# Substitutions in a minibinder against a MoaD/ThiS family protein

An arginine stands out on a strand of this target, a MoaD/ThiS family protein from an Aerophobetes bacterium. It offers a binder a positive charge, a long side chain to lean against and a backbone available for hydrogen bonding.

Target sequence: MKVKVQLRLLKVNDDVEIELKESSTIRHLLEKLVSIYGDDLKKLIYSTRQRFGVMAIVNGERSKLDQKLKHKDELLLILPVVGG

The starting design is a 93-residue minibinder: MRKEKLFREAAKEIKKTLEKNGAKVFFIELKFEPKMFHGFIQAKDKKGDEIVVNFLFFPDEALVKVNGGSEKLQKKLHKQIAKVVKKYAKLMQ

Here is the predicted structure of the unmutated complex.
Amino acid sequence: MKVKVQLRLLKVNDDVEIELKESSTIRHLLEKLVSIYGDDLKKLIYSTRQRFGVMAIVNGERSKLDQKLKHKDELLLILPVVGG
Amino acid sequence: MRKEKLFREAAKEIKKTLEKNGAKVFFIELKFEPKMFHGFIQAKDKKGDEIVVNFLFFPDEALVKVNGGSEKLQKKLHKQIAKVVKKYAKLMQ
Repeated sequence: MKVKVQLRLLKVNDDVEIELKESSTIRHLLEKLVSIYGDDLKKLIYSTRQRFGVMAIVNGERSKLDQKLKHKDELLLILPVVGG
Repeated sequence: MRKEKLFREAAKEIKKTLEKNGAKVFFIELKFEPKMFHGFIQAKDKKGDEIVVNFLFFPDEALVKVNGGSEKLQKKLHKQIAKVVKKYAKLMQ
């Protein structure tokens, strides 16, 4: 399946289309994106304290990292809300 | 329409806030989705370090995130920009 991703992060401003296995989660997507963008994205995603350092919006709705993606889903990745 | 115009005005005020604090804006993007408006702004502080602002208007809340620059500058910008976002979120109701 394919998803569209808007990366709107510190030093990472890009639009990409990513191919994933069926039943992939947002966490699987983030791991694949790290392989593509390297250290710039890795530092943001794997922030301290075991939390992912990005917030995902799927089709205009807030989401959870264990949420499964669907073909043609559109994702916006931004840095997390403070205190969250 | 009216909500989109207000969102553009909010973006202009956020840009001015960044400029008043010494940041030079070099990129602004506004997206108007059915369930959410999203603004993304890139700027550089006086040292040339990148600052990023994301602001999101959902039907039930508005969110602001400021990243980059010094910790003091981030906190100052977030406080000022959050006030702008709250103002326009009320006007869009």

All structures and outcomes described here are computed predictions about the interface, not measurements.

The binder meets the target with four strands. Its Glu29, His38, Phe40 and Asn54 surround that arginine, Arg8, while other side chains cover the target's hydrophobic Ile57, Leu76 and Ile78 or reach its loops. Each mutant carries substitutions in the binder and is compared with the template, the best design so far.

## L56A + F58N

Consider L56A + F58N, on strand 3, where Leu56 rests against target Ile78 and Phe58 against target Arg62. Relative to the template, predicted affinity is sharply lowered. Neither smaller side chain keeps a lasting contact, and the binder shifts position. Lost packing is the likely cause, though the share of each substitution is unknown.

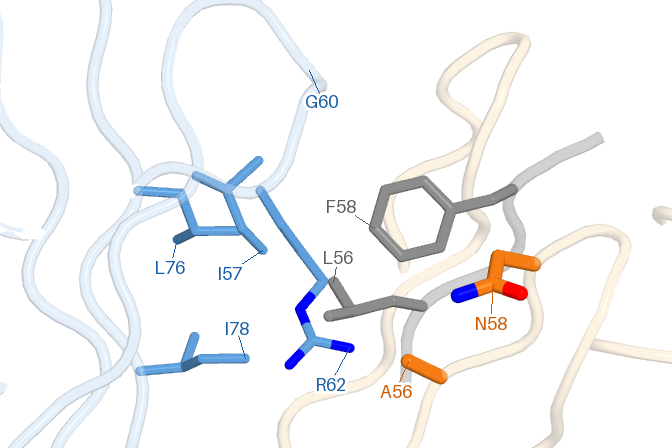
L56A + F58N near target Ile57, Arg62 and Ile78, with old side chains gray, new ones orange and target residues blue. Dashes in these pictures mark polar contacts in a single prediction; a bond that most other predictions lack is treated as absent in the text.

## F40G + F58W

Phe40, on strand 2, lies against target Arg8 and Asn13, and Phe58 against target Arg62. This mutant is predicted to underperform the template badly. Trp58 adds packing with target Ile57 and a hydrogen bond to the target Gly60 backbone, but Gly40 has no side chain to offer. Uncovering the arginine may outweigh those additions.

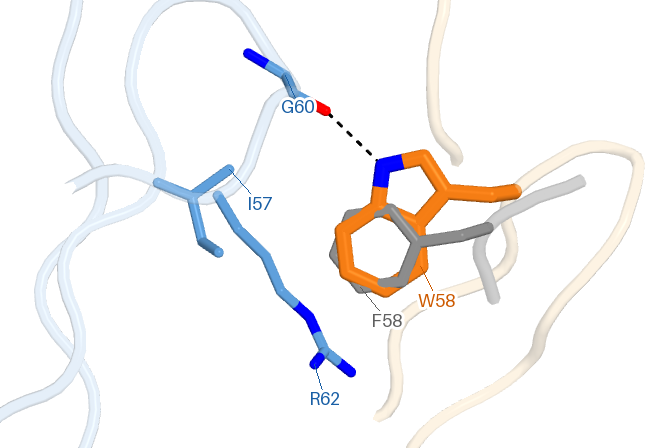
F58W beside target Ile57, Gly60 and Arg62.

## N54W + K65A

Asn54, on strand 3, hydrogen-bonds to the target's Arg8 backbone and touches its Ile78. Lys65, on strand 4, lies along target Leu79, Pro80 and Val82. Modelled binding trails far behind the template's.

Trp54 keeps the backbone bond and spreads onto target Arg8 and Leu76, while binder His38 loses its packing with that arginine. Ala65 only grazes the target. Crowding by the indole, lost lysine packing or both could be responsible.

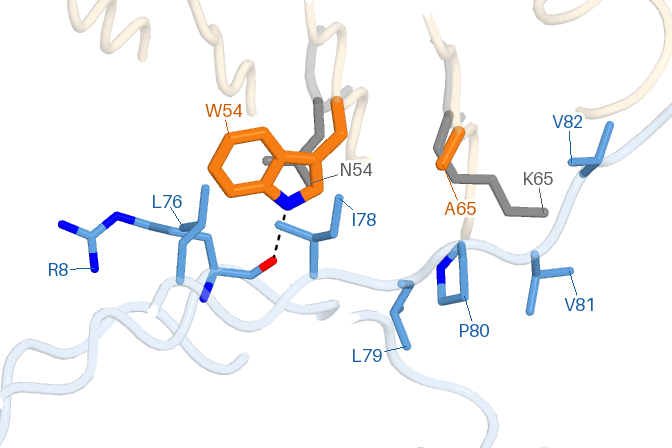
N54W + K65A with target Arg8, Leu76 and Ile78 through Val82.

## K31Q + L63M

Lys31, on strand 1, touches and hydrogen-bonds to target Gln6 but sits near the like charge of target Arg8. Leu63, on strand 4, contacts target Met55 and Val81. Against the template, this mutant wins on predicted affinity, and both substitutions carry forward.

Gln31 keeps the hydrogen bond, and Met63 retains only the contact with target Met55. A neutral amide plausibly helps by removing repulsion, although the flexible methionine may also contribute.

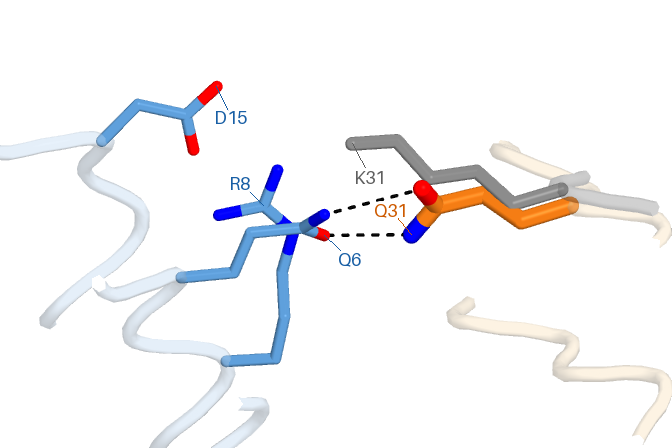
K31Q with target Gln6, Arg8 and Asp15.

## E29S + E61Y

The binder's Glu29, on strand 1, and Glu61, on strand 4, form salt bridges with target Arg8 and Arg62, respectively. The computed effect of replacing them is detrimental. Neither new residue holds a contact, and binder Phe58 and Asp60 also let go of target Arg62. Pairing the arginines with acids appears useful.

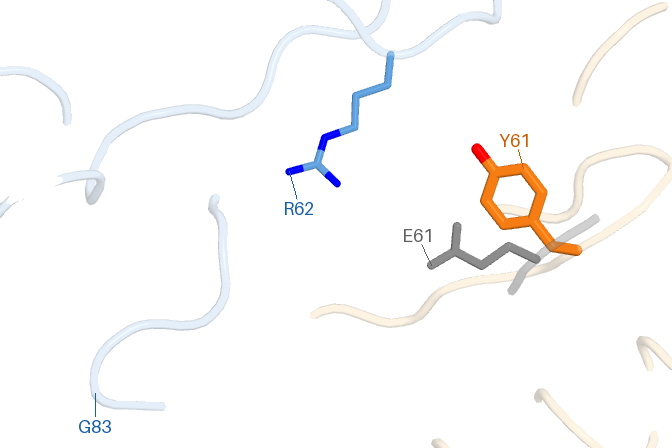
E61Y near target Arg62 and Gly83.

## M1P + E33K + K65A

Consider M1P + E33K + K65A. Neither the terminal Met1 nor Glu33, on strand 1, has a stable target contact, while Lys65 now rests on target Pro80 and Val81. Relative to the template, predicted affinity is raised, so this mutant becomes the template.

Lys33 gains a hydrogen bond to target Gln6, a plausible source of the improvement, since Pro1 makes no lasting contact and Ala65 only brushes the target. K65A is tolerable in this company, which points toward tryptophan as the problem in N54W + K65A.

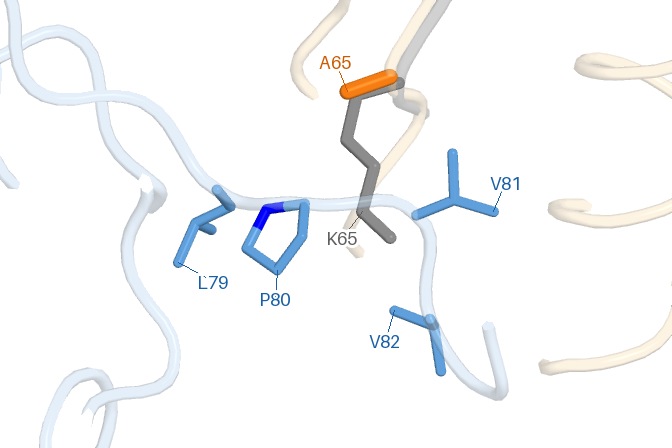
K65A beside target Leu79, Pro80, Val81 and Val82.

## E29D + K33L

Glu29 pairs with target Arg8, and Lys33 hydrogen-bonds to target Gln6. The mutant's modelled binding underperforms the template's. The shorter Asp29 preserves the salt bridge, whereas Leu33 cannot supply the hydrogen bond, and binder Met36 leaves target Ile57. Those losses seem the likelier explanation, but E29D is not tested alone.

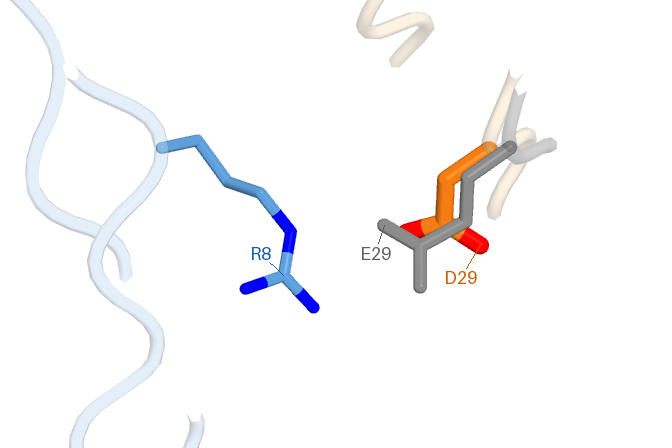
E29D beside target Arg8.

## K35E + V52L + F58N

Lys35, in a loop, touches target Gly60 and pairs with target Glu61. On strand 3, Val52 meets target Leu9 and Leu10, and Phe58 covers target Ile57 and Arg62. Predicted binding trails that of the template.

Leu52 keeps the same partners, Asn58 trades packing for a bond to the target Gly60 backbone, and Glu35 sits near target Glu74. Turning attraction into repulsion and removing an aromatic ring probably both cost something.

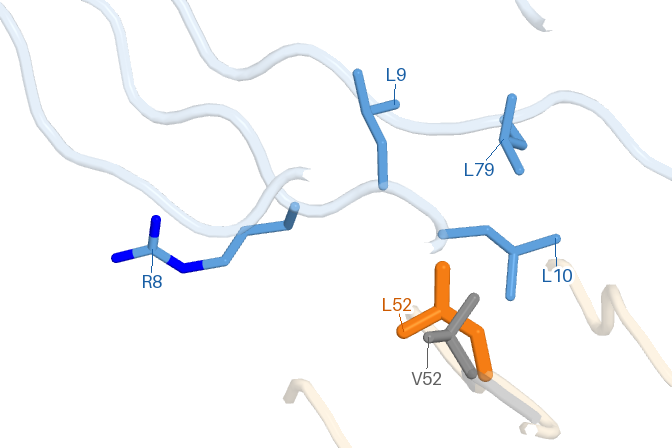
V52L among target Arg8, Leu9, Leu10 and Leu79.

## N54W + G68L

Asn54 bonds to the target's Arg8 backbone beside its Ile78, while Gly68, in a loop, scarcely reaches target Leu10. Against the template, this mutant loses heavily on predicted affinity. It cannot be placed reliably on the target, so no contacts explain the result. Excess bulk at position 54 would fit the earlier tryptophan mutant.

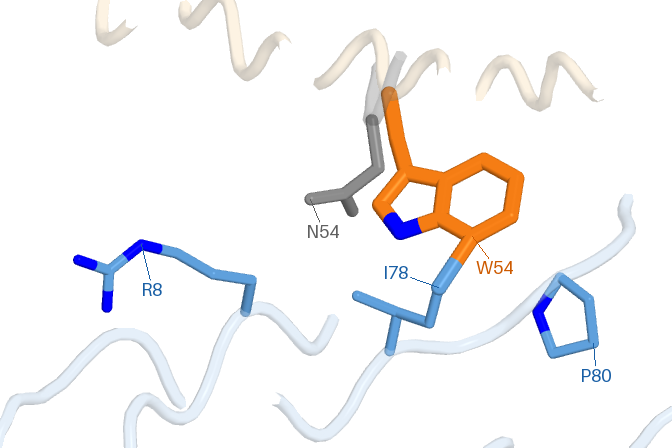
N54W with target Arg8, Ile78 and Pro80.

## M36F + M63L + G68M

Met36, on strand 2, contacts target Ile57, Met63 contacts target Met55, and Gly68 skims target Leu10. The predicted effect on binding is roughly neutral, and the template stays. Phe36 extends onto target Gly60 and Leu76, but Leu63 and Met68 make only glancing contact. A gain at position 36 may offset a loss at 63.

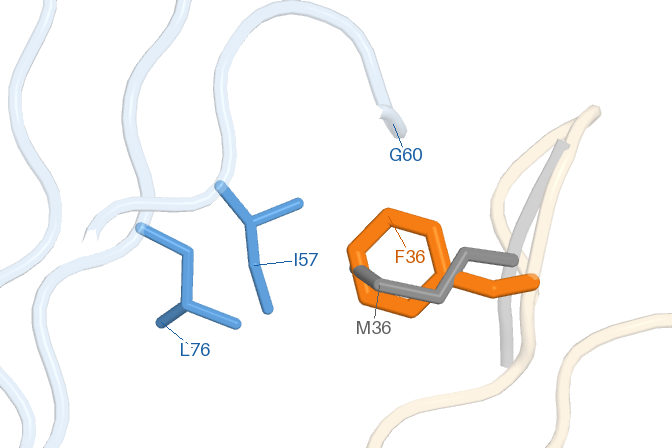
M36F against target Ile57, Gly60 and Leu76.

## N54W + N67Q

Consider N54W + N67Q. Asn54 bonds to the target Arg8 backbone, while Asn67, on strand 4, touches target Leu79 and bonds to the target Pro80 backbone. Relative to the template, expected affinity is greatly lowered.

Gln67 keeps the packing but loses its bond. Trp54 keeps its own bond and touches more of the target, yet binder Lys33, His38 and Val52 all lose contacts. A large ring can apparently gain packing at its neighbors' expense.

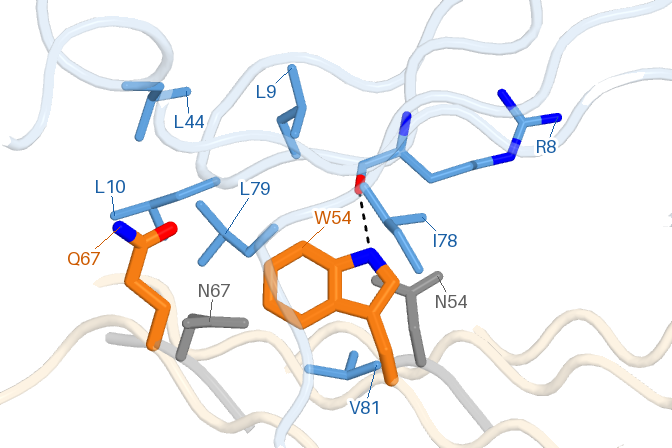
N54W + N67Q amid target Arg8, Leu9, Ile78 and Leu79.

## M36L + F40D + Q74M

Met36 rests on target Ile57 and Phe40 on target Arg8 and Asn13, while Gln74, on helix 2, has no regular target partner. In the model, this mutant underperforms the template.

Asp40 forms a salt bridge with target Arg8 but leaves target Asn13, Leu36 moves to target Gly60, and Met74 remains unengaged. Binder Lys33 switches from target Gln6 to target Glu74. New charge pairs seemingly fail to repay the lost packing and hydrogen bonds.

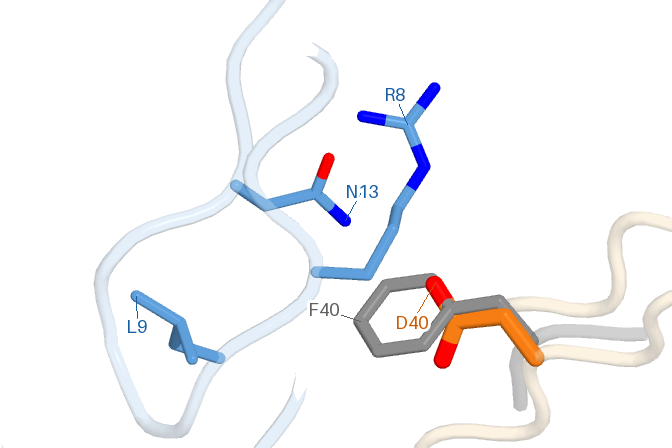
F40D with target Arg8, Leu9 and Asn13.

## Q31M + N67K

Gln31 hydrogen-bonds to target Gln6, and Asn67 to the target Pro80 backbone. Computed binding falls behind the template's. Met31 only grazes the target, and Lys67 lies against target Leu10 and Leu79 without the backbone bond. These positions seem better served by well-placed amides than by longer side chains.

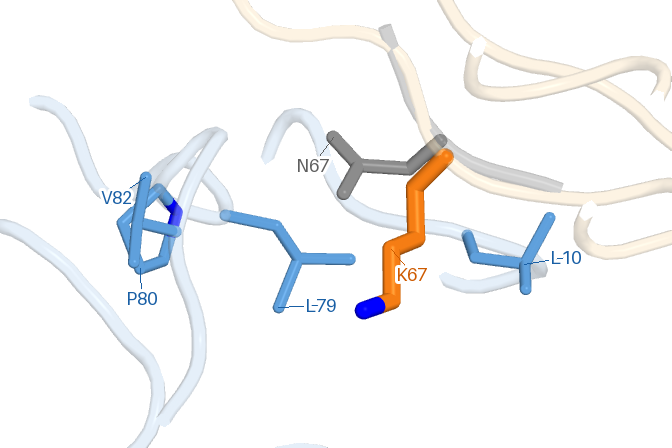
N67K near target Leu10, Leu79, Pro80 and Val82.

## L56M + V64Y

Leu56 sits against target Ile57 and Ile78, while Val64, on strand 4, just reaches target Val81. Against the template, this mutant loses on predicted affinity. Met56 keeps only target Ile78, Tyr64 adds little contact, and binder Lys33 loses its hydrogen bond. Branched leucine may fit the isoleucines better, though the bulky tyrosine could also disturb the binder.

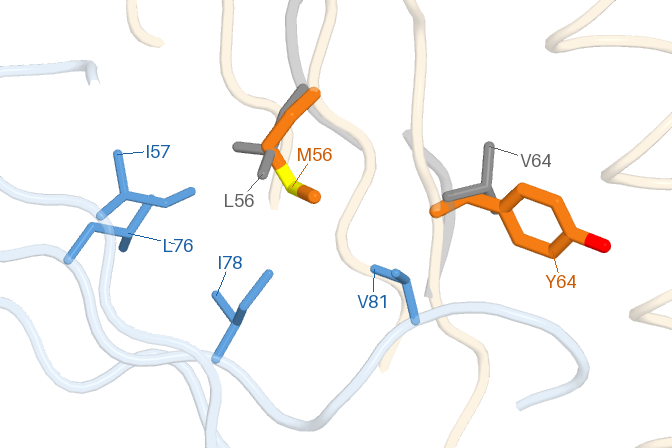
L56M + V64Y with target Ile57, Leu76, Ile78 and Val81.

## K35Y + N54I

Lys35 pairs with target Glu61, and Asn54 bonds to the target Arg8 backbone. The modelled effect on binding is strongly detrimental. Tyr35 finds no stable partner, and Ile54 touches target Ile78 and Leu79 but has no polar group for the backbone bond. The bonds to target Gln6 also vanish. Extra hydrophobic contact seems a poor exchange for these polar links.

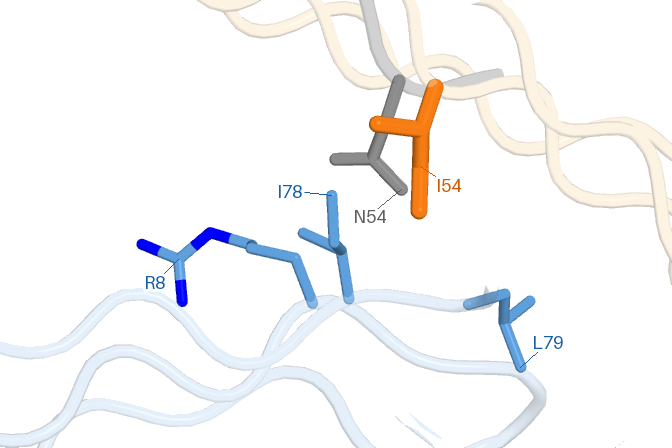
N54I beside target Arg8, Ile78 and Leu79.

## E50N + N54D

Consider E50N + N54D. Glu50, on strand 3, touches target Leu10 and bonds to the target Lys11 backbone, much as Asn54 does at target Arg8. Relative to the template, predicted affinity is lowered.

Both backbone bonds disappear, although Asp54 still meets target Ile78. Aspartate matches asparagine in size but lacks its hydrogen-bond donor, suggesting that shape alone is insufficient here.

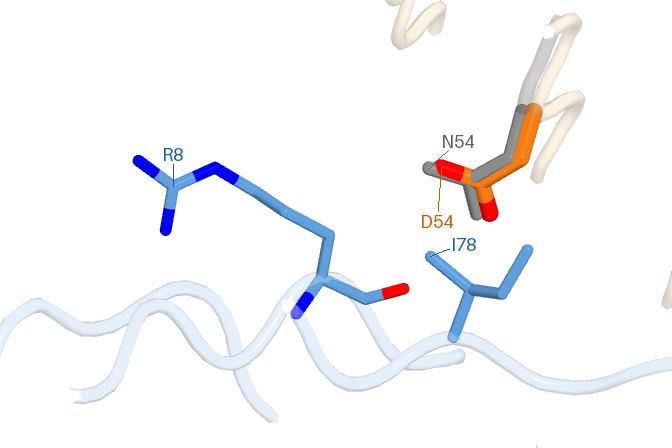
N54D with target Arg8 and Ile78.

## E50R + N54S + L56M

Along strand 3, Glu50 and Asn54 bond to the target backbone, and Leu56 spans target Ile57 and Ile78. This mutant is predicted to underperform the template by a wide margin.

Arg50 still touches target Leu10, and Ser54 and Met56 touch target Ile78. However, the backbone bonds are gone, and binder Phe40 and Gln42 release target Asn13. Serine may be too short and arginine chemically mismatched, but their effects cannot be separated from the methionine's.

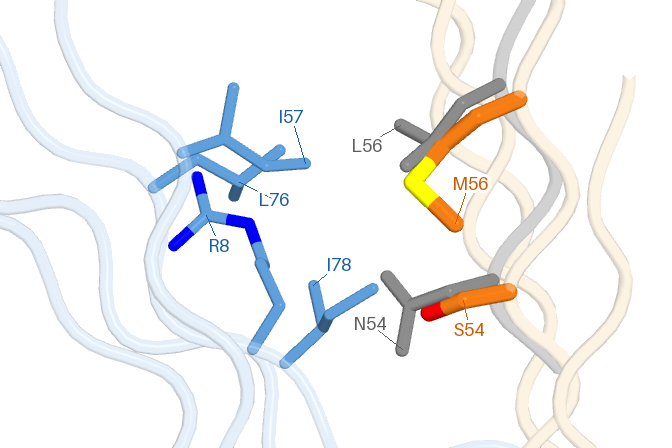
N54S + L56M with target Arg8, Ile57, Leu76 and Ile78.

## The final template: M1P + K31Q + E33K + L63M + K65A

The best design combines K31Q + L63M with M1P + E33K + K65A. Its interface is confidently modelled, and its predicted binding is far better than the starting design's.

Final sequence: PRKEKLFREAAKEIKKTLEKNGAKVFFIELQFKPKMFHGFIQAKDKKGDEIVVNFLFFPDEAMVAVNGGSEKLQKKLHKQIAKVVKKYAKLMQ

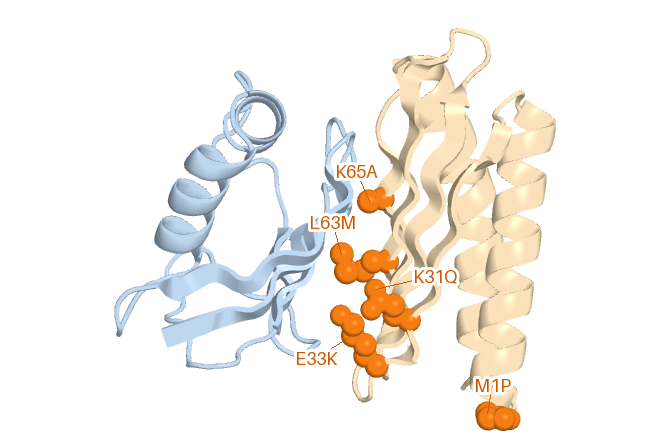
The final complex, with the target pale blue, the binder pale orange and side chains that differ from the start as orange spheres.

## What this target wants from a binder

Because substitutions come in groups, preferences at single positions are inferences. Around target Arg8, the predictions favor an acid at binder position 29, a neutral amide at 31, an aromatic ring at 40 and asparagine at 54, which reaches the backbone with little bulk.

Over target Ile57 and Ile78, they favor hydrophobic cover from binder Leu56, Phe58 and Met36, with phenylalanine a possible alternative at 36. Binder Met63 covers target Met55, and position 65 can be small.

Around this packing, they favor hydrogen bonds from binder Gln31 and Lys33 to target Gln6, and from binder Glu50 and Asn67 to the target backbone. Salt bridges join binder Lys35 to target Glu61 and binder Glu61 to target Arg62.

The predictions argue against placing like charges together, stripping away hydrophobic cover, trading backbone hydrogen bonds for extra packing and, most consistently, replacing binder Asn54.